The target, ubiquinone biosynthesis accessory factor UbiT from Salinivibrio: MLVNPITQQPLALPLPQPNLITPGLKAITQLPHGLQAQMLTKVMNTAFAVPLAEDEFDFLAGRTIRIGLRDLNANWFVSLNEDNQLLVRLSGEEDASIEGDWLAFLKMATHYCDPDTLFFQRQLSISGDTELGLHVKNLLDSLEIDTLPKPLARSLTLSHHYLTKLAL

The starting design, a 78-residue minibinder: DDEIPNFDFDMDKDHDDTIEELKEKIKDIKKFIAKLTKKAIKDGDYGNEEIITKVMLAFIKLFILLKSLARKIIEAAQ

Computed backbone of the complex, before any changes:
Amino acid sequence: MLVNPITQQPLALPLPQPNLITPGLKAITQLPHGLQAQMLTKVMNTAFAVPLAEDEFDFLAGRTIRIGLRDLNANWFVSLNEDNQLLVRLSGEEDASIEGDWLAFLKMATHYCDPDTLFFQRQLSISGDTELGLHVKNLLDSLEIDTLPKPLARSLTLSHHYLTKLAL
Amino acid sequence: DDEIPNFDFDMDKDHDDTIEELKEKIKDIKKFIAKLTKKAIKDGDYGNEEIITKVMLAFIKLFILLKSLARKIIEAAQ
């Protein structure tokens, strides 16, 4: 959708600036792994505080899912600890994985398009224990932006507006 | 050098900034992130809540500035 693979036109978009955001994201991945893990753990528990309080993550108890961000060469291993808090590590073993480029995950998180479309088009893919991966997909699809902390909700709203302005 | 670096975030004042002002703010935020990273490495403590919070706020500001810069570049091209 974003690129015409037949004509090789670099952009049908009025904006070449997706590249301005990607270097910023790659800068995060260059932080020491311990700092990345602590930051991601804090972000995940903040973003999912409401569904965590509602016990929506019980399916993850004793299990690990890997979020693979291919274009960032990043792997986030997410699990649930005994205190009902998410834990993110940058290495480990997983029971299931969801892989894609960072933009595909952003499209899903901002409800830019139906998540099933992203999986059908292979922009996102699930491997390993597919039932576990589908639980994660359905949880993310059910999140409402109003339940997120205001700084994160503002960031997602701005990202959604940016994607919409590109007529994508 | 022994203290955790501090930075005055002005989250609401970049909408009138010029492209050059935005670039300078981006440069300053990157330097601040580098200082925080050096402090975390020196202390061997990635669990320090003050450092974690400051790094997260710095990256949030960095992305806000990057989006403002992209918008200004587009407006100037119109």
């Amino acid at each position: 959708m974003l690129v015409n693979p037949i004509t090789q036109q670099p952009l049908a978009l009025p904006l070449p600036q997706p590249n301005l955001i990607t270097p910023g994201l790659k800068a995060i991945t260059q932080l020491p792994h311990g700092l990345q893990a602590q930051m991601l753990t804090k972000v995940m528990n903040t973003a999912f505080a409401v569904p965590l309080a509602e016990d929506e993550f019980d399916f993850l108890a004793g299990r690990t899912i890997r979020i693979g961000l291919r274009d960032l060469n990043a792997n986030w291993f997410v699990s649930l600890n005994e205190d009902n808090q998410l834990l993110v590590r940058l290495s480990g073993e997983e029971d299931a994985s969801i892989e894609g480029d960072w933009l595909a995950f952003l499209k899903m998180a901002t409800h830019y398009c139906d998540p099933d479309t992203l999986f059908f088009q292979r922009q996102l893919s699930i491997s390993g224990d597919t039932e576990l991966g589908l639980h994660v997909k359905n949880l993310l699809d059910s999140l409402e932006i109003d339940t997120l902390p205001k700084p994160l909700a503002r960031s997602l709203t701005l990202s959604h507006h940016y994607l919409t302005k590109l007529a994508l | 050098d022994d203290e955790i670096p501090n930075f005055d975030f002005d989250m609401d004042k970049d909408h009138d900034d010029t492209i050059e002002e935005l670039k300078e703010k981006i440069k300053d935020i990157k330097k601040f992130i580098a200082k925080l990273t050096k402090k975390a490495i020196k202390d061997g403590d990635y669990g320090n809540e003050e450092i974690i919070t400051k790094v997260m706020l710095a990256f949030i500001k960095l992305f806000i500035l990057l989006k403002s810069l992209a918008r200004k570049i587009i407006e100037a091209a119109q």

The site on UbiT is mostly helical and rich in nonpolar side chains. The binder's second helix lays F59 and F63 against the target stretch from I21 to L31, and I52, V55 and M56 around target M39. Binder T37 and I41, on the first helix, join the loop residue Y46 at target P32, while binder E49 forms a salt bridge with target K42.

All structures and effects here come from computational prediction, and none is measured in a laboratory. Each variant is made from, and compared with, the best design so far, called the parent.

## Variant 1: M11F and I74H

Together, M11F and I74H come out far ahead in the prediction, and both are carried forward. On the second helix, I74 only grazes target Q17, whereas H74 packs against target L15 and Q17 and hydrogen-bonds to the L15 backbone, which an isoleucine side chain cannot do. Binder A70 also gains target P18. Loop position 11 has no steady contact before or after, so the contacts point to histidine, though neither swap is tested alone.

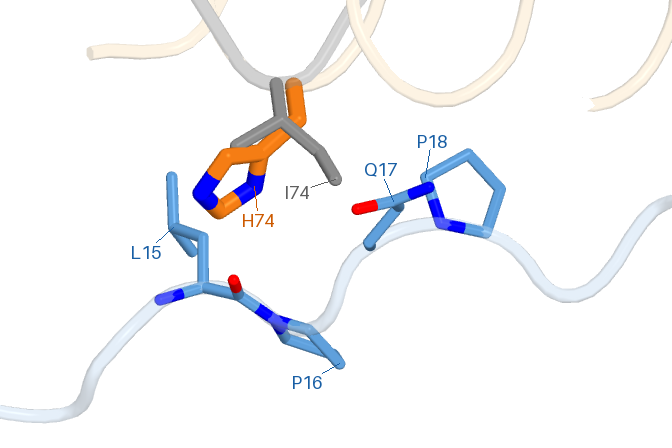
I74H beside target L15 to P18, with the old side chain in gray, the new one in orange and target residues in blue. These views use one predicted model apiece and draw its polar contacts as dashes; some don't hold up in repeat predictions, and the text doesn't count them.

## Variant 2: F59Y

F59Y ranks far lower than the parent. In the middle of the second helix, phenylalanine rests on target A27, I28 and L31; tyrosine keeps the last two but loses A27. The added hydroxyl is probably costly to bury against such a nonpolar patch.

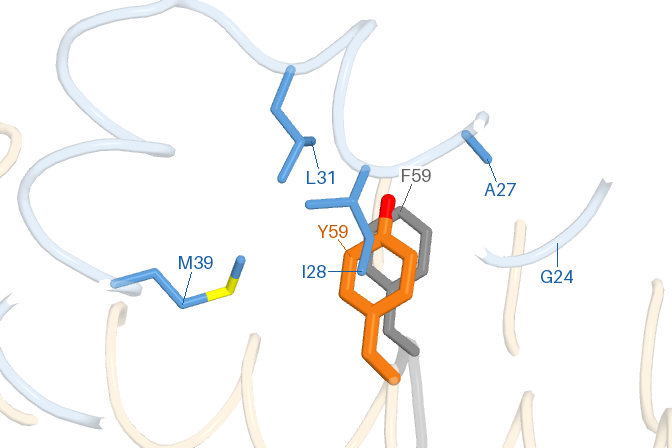
F59Y with target G24, A27, I28, L31 and M39.

## Variant 3: Y46E and E49D

The pair Y46E and E49D is predicted to diminish binding sharply. The loop tyrosine covers target P32, G34 and L35, while glutamate merely brushes target Q38. The shorter D49 preserves the salt bridge to target K42, making the lost aromatic packing the likelier cause.

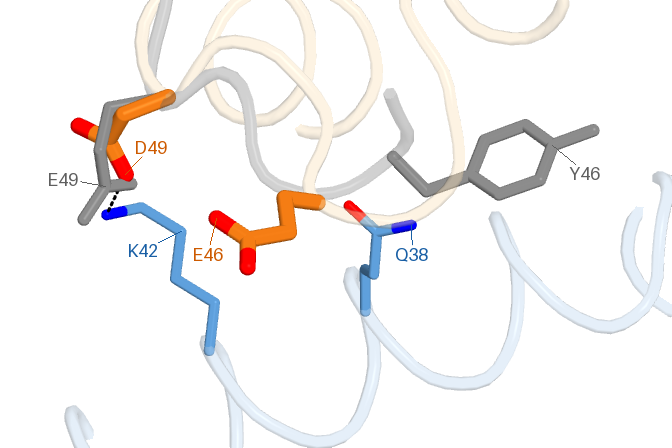
Y46E and E49D near target Q38 and K42.

## Variant 4: I52S and M56R

With I52S and M56R, the design underperforms heavily in silico. In the parent, these second-helix residues together cover target Q38, M39, K42 and V43. The variant cannot be placed reliably on the target. Serine offers less nonpolar surface, and arginine would bring positive charge near target K42; either could be responsible.

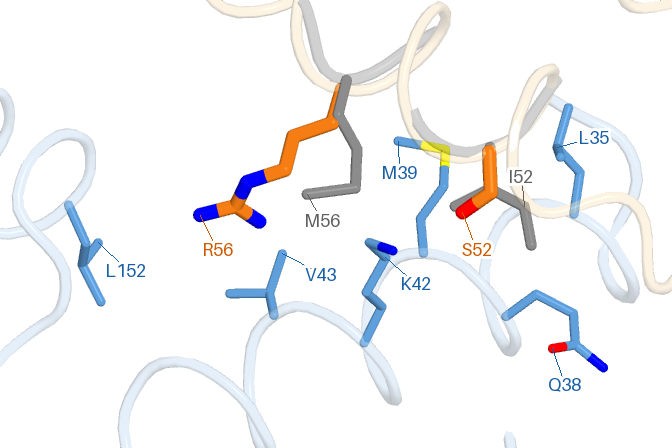
M56R and I52S laid onto the parent's pose, near target Q38, M39, K42 and V43.

## Variant 5: H15D

H15D ranks about level with the parent and is not kept. Neither residue at this binder loop position makes lasting contact with the target, which may be why the new charge matters little.

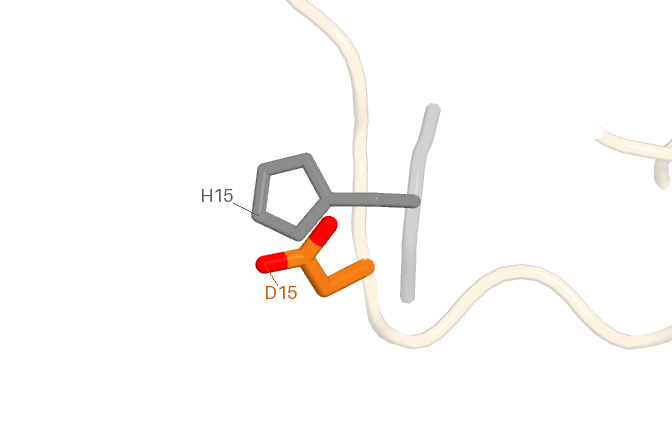
H15D, with no target residue close enough to draw.

## Variant 6: I52Y and I73H

Combining I52Y with I73H puts the design far behind in the prediction. Binder I52 sits on target Q38 and M39, but Y52 meets target P151 and L152 in a different pose. Farther along the helix, H73 loses the isoleucine's contact with target P18. The tyrosine may be too large for the original seat, although the two effects cannot be separated.

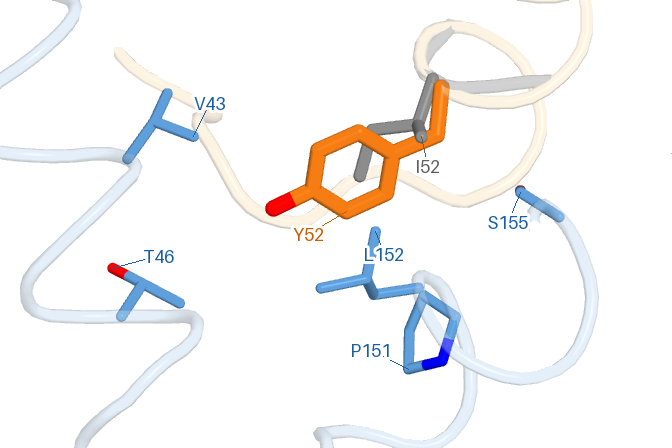
I52Y in the variant's pose, with target V43, T46, P151, L152 and S155.

## Variant 7: F63M and A70N

F63M with A70N ranks much lower. On the parent's second helix, F63 spans target I21, G24, L25 and I28, and A70 fits against target P18 and L20. No dependable pose emerges for the variant. Plausibly, flexible methionine replaces the broad ring poorly, or asparagine is too large and polar for alanine's place.

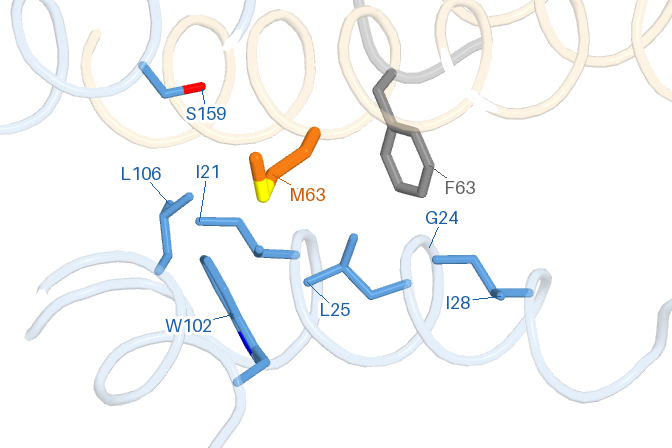
F63M among target I21, G24, L25, I28, W102 and L106.

## Variant 8: L66I

The single swap L66I is predicted to weaken binding greatly. Leucine on the second helix contacts target L20, while the variant's placement is too uncertain to assign contacts. The two residues are isomers, so shape is the likely issue: isoleucine branches next to the backbone and may fit less easily between helices.

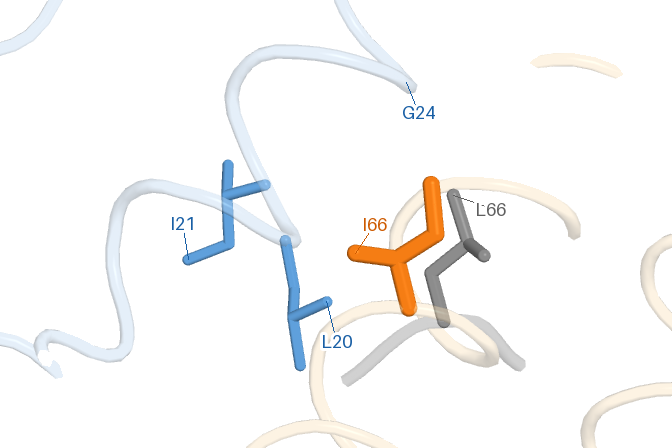
L66I beside target L20, I21 and G24.

## Variant 9: Y46N and M56D

Y46N and M56D together fall far behind in the prediction. The parent's Y46 covers target P32, G34 and L35, and its M56 covers target M39, K42 and V43. The variant has no trustworthy pose. Both swaps trade a large packing surface for a short polar group, and any attraction between aspartate and target K42 appears insufficient to compensate.

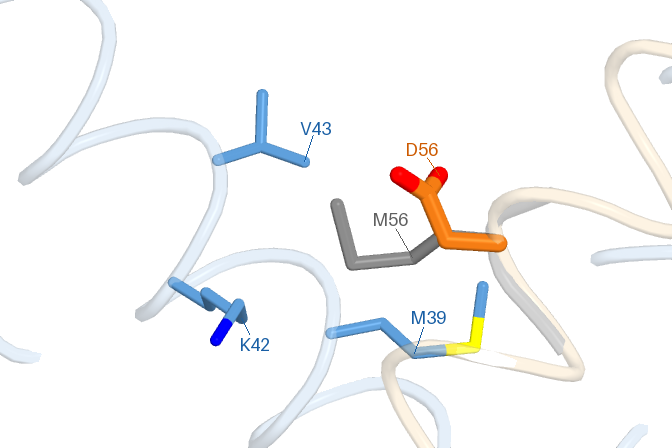
M56D laid onto the parent's pose, with target M39, K42 and V43.

## Variant 10: G47I and K67M

The variant carrying G47I and K67M outperforms the parent in silico and takes its place. On the second helix, K67 touches only target Y162, whereas M67 also reaches target I21 and S159. An uncharged, flexible chain seems better suited to this largely nonpolar surface.

In the loop, G47 skims target Q38, while I47 settles on target L35. The pose shifts: binder F11, V55 and I60 gain target P151, L35 and L152, respectively, but binder Y46 leaves target P32, G34 and L35. This comparison alone cannot say which swap helps.

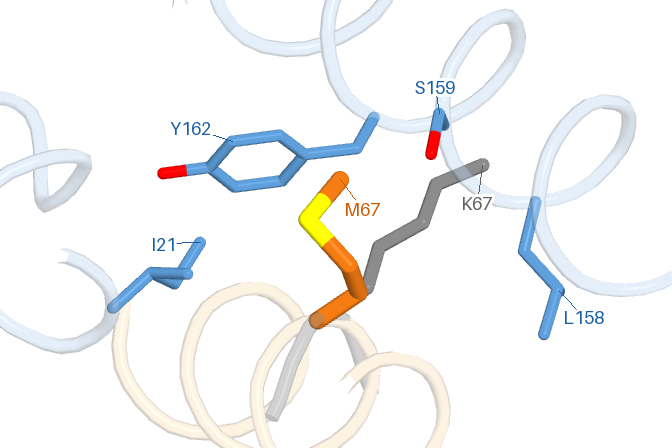
K67M with target I21, L158, S159 and Y162.

## Variant 11: A40R and I47V

A40R plus I47V ranks lower. In the parent, first-helix A40 and loop I47 both lean on target L35. R40 finds no steady partner, and V47 lies against target Q38 instead. Binder I41 picks up target L35, but binder T37 loses target P32. Poorer nonpolar coverage of this region may explain the decline.

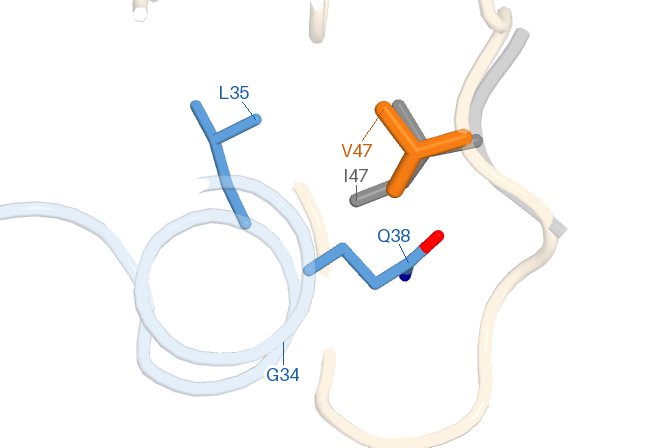
I47V near target G34, L35 and Q38.

## Variant 12: F11A and I41T

The swaps F11A and I41T underperform in silico. Binder F11 packs against target P151 and makes a backbone hydrogen bond to target R154; A11 has neither contact and touches target L158. T41 retains target P32, though with a more polar side chain. Binder F9 and I47 gain target P151 and Q38, respectively, apparently without making up for the two smaller side chains.

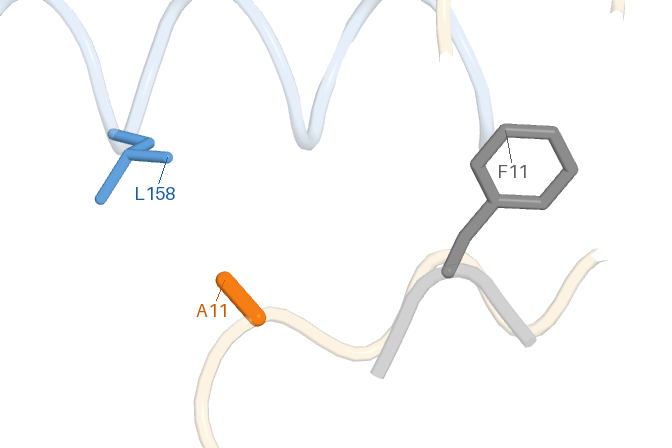
F11A beside target L158.

## Variant 13: I47G

I47G is predicted to boost binding, and this variant becomes the parent. Glycine gives up isoleucine's contact with target L35 and scarcely reaches target Q38, but binder Y46 returns to target P32, G34 and L35. Binder M56 loses target M39. Glycine's small size or backbone freedom probably lets the loop seat the tyrosine. This design differs from variant 1 only by K67M, so its advantage over that design belongs to methionine.

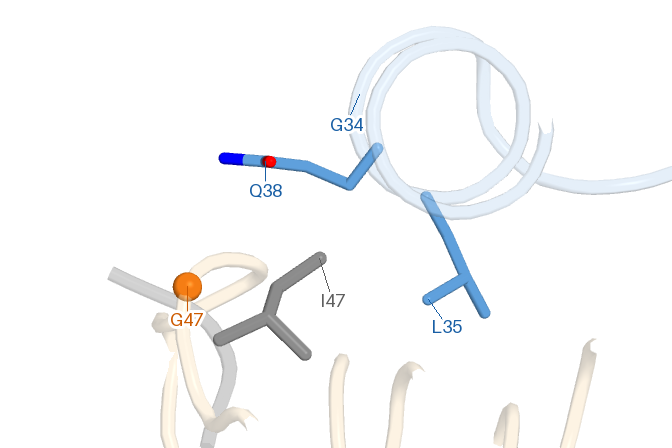
I47G near target G34, L35 and Q38.

## Variant 14: R71T

R71T leaves the ranking essentially unchanged, and the parent stays. Late in the second helix, arginine lies against target Y162, while threonine touches target K165; binder F63 also loses target S155. The long, charged side chain appears dispensable.

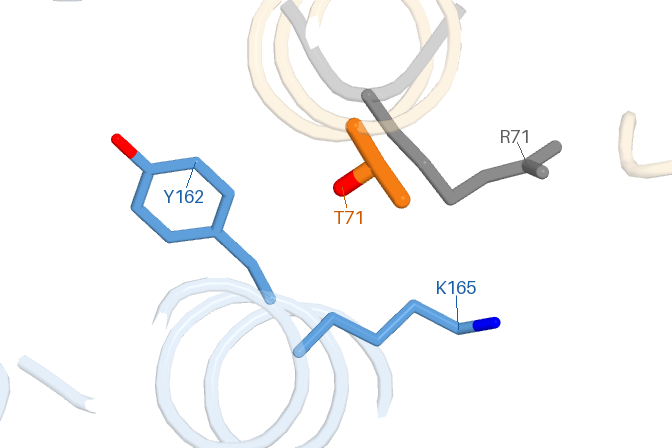
R71T with target Y162 and K165.

## Variant 15: D12Y

D12Y comes out behind in the prediction. The loop aspartate forms a salt bridge with target K150, whereas tyrosine has no stable contact. Binder F11 moves from target P151 to L158, with binder F9 taking its place, and binder S68 gains target Y162. Binder F63 and M67 lose target S155 and I21, respectively. The charge pair may help hold the loop and nearby packing in position.

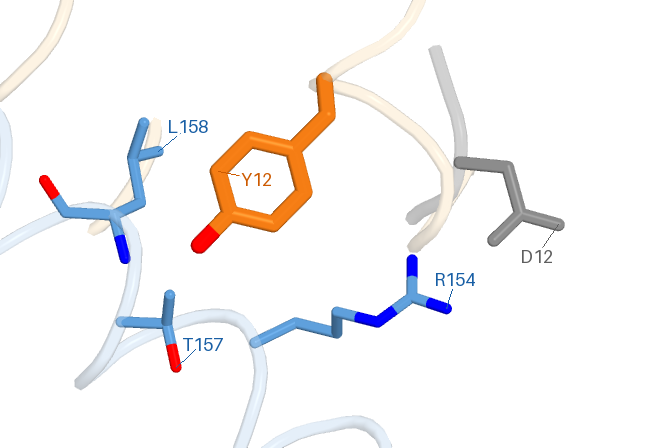
D12Y near target R154, T157 and L158.

## Variant 16: H15F and I52W

H15F together with I52W ranks far below the parent. There, H15 has no steady target contact and I52 fits against target Q38 and K42; the variant yields no reliable pose. Since position 15 earlier tolerates aspartate, crowding by the bulky tryptophan is the more plausible cause, though it is not isolated.

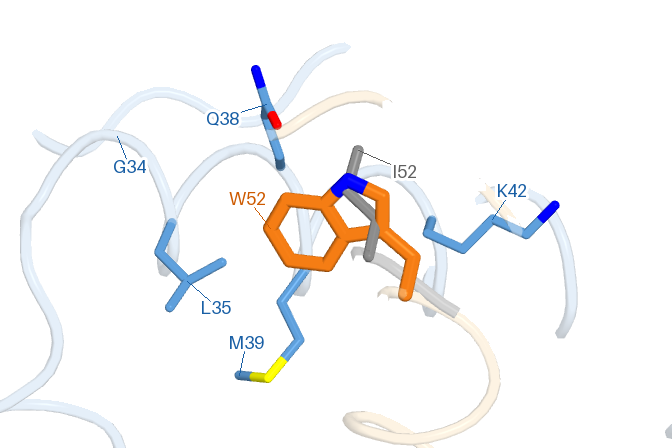
I52W with target L35, Q38, M39 and K42.

## Variant 17: E49R and R71A

With E49R and R71A, the design roughly ties the parent in silico, and neither swap is kept. R49 loses glutamate's salt bridge to target K42, A71 still touches target Y162, and binder F63 loses target S155. Tolerance of a charge reversal suggests that this salt bridge contributes little, unless the swaps offset each other.

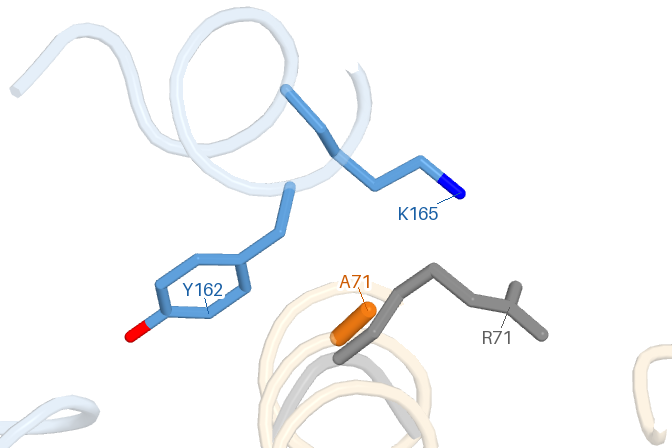
R71A with target Y162 and K165.

## Variant 18: V55L and M67L

V55L and M67L make no appreciable difference to the prediction, so the parent stands. L55 keeps target L35 but loses M39, and L67 trades target I21 for L158 while retaining S159 and Y162. Binder A40 and M56 gain target L35 and T46, respectively, and binder F63 loses target S155. These exchanges among nonpolar side chains seem to balance out.

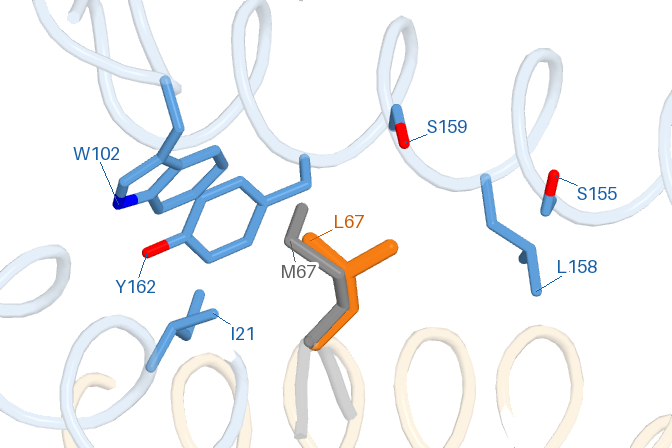
M67L among target I21, L158, S159 and Y162.

## The resulting design

The best design is variant 13, which carries M11F, K67M and I74H, ranks far above the start and has a confidently predicted interface: DDEIPNFDFDFDKDHDDTIEELKEKIKDIKKFIAKLTKKAIKDGDYGNEEIITKVMLAFIKLFILLMSLARKIHEAAQ

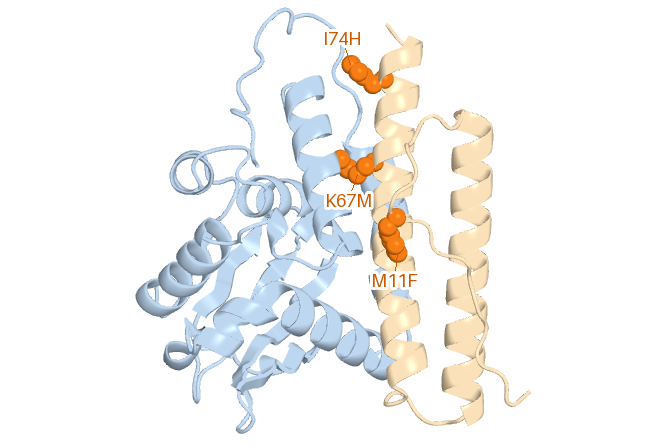
The whole complex, with the target in pale blue, the binder in pale orange and the side chains that differ from the start as orange spheres.

## What UbiT asks of a binder

The predictions favor a helix with a closely fitted nonpolar face. Single swaps support phenylalanine over tyrosine at binder position 59, leucine over isoleucine at 66, and methionine over lysine at 67, where leucine is also tolerated alongside V55L. Paired swaps suggest keeping the medium-sized I52 and M56, the aromatic F63 and the small A70.

Around that face, they favor binder Y46 against target P32 and L35, glycine at binder position 47, and an acidic residue at 12 facing target K150. Binder F11 and H74 rank higher as a pair; in the final model they rest on target P151 and L166, so histidine's earlier hydrogen bond is not a lasting feature.

Binder positions 15, 49 and 71 appear more permissive. The changes to avoid, as far as the predictions show, are polar or charged groups on the nonpolar face, large rings at 52, and branched side chains at 47 that may displace the neighboring tyrosine.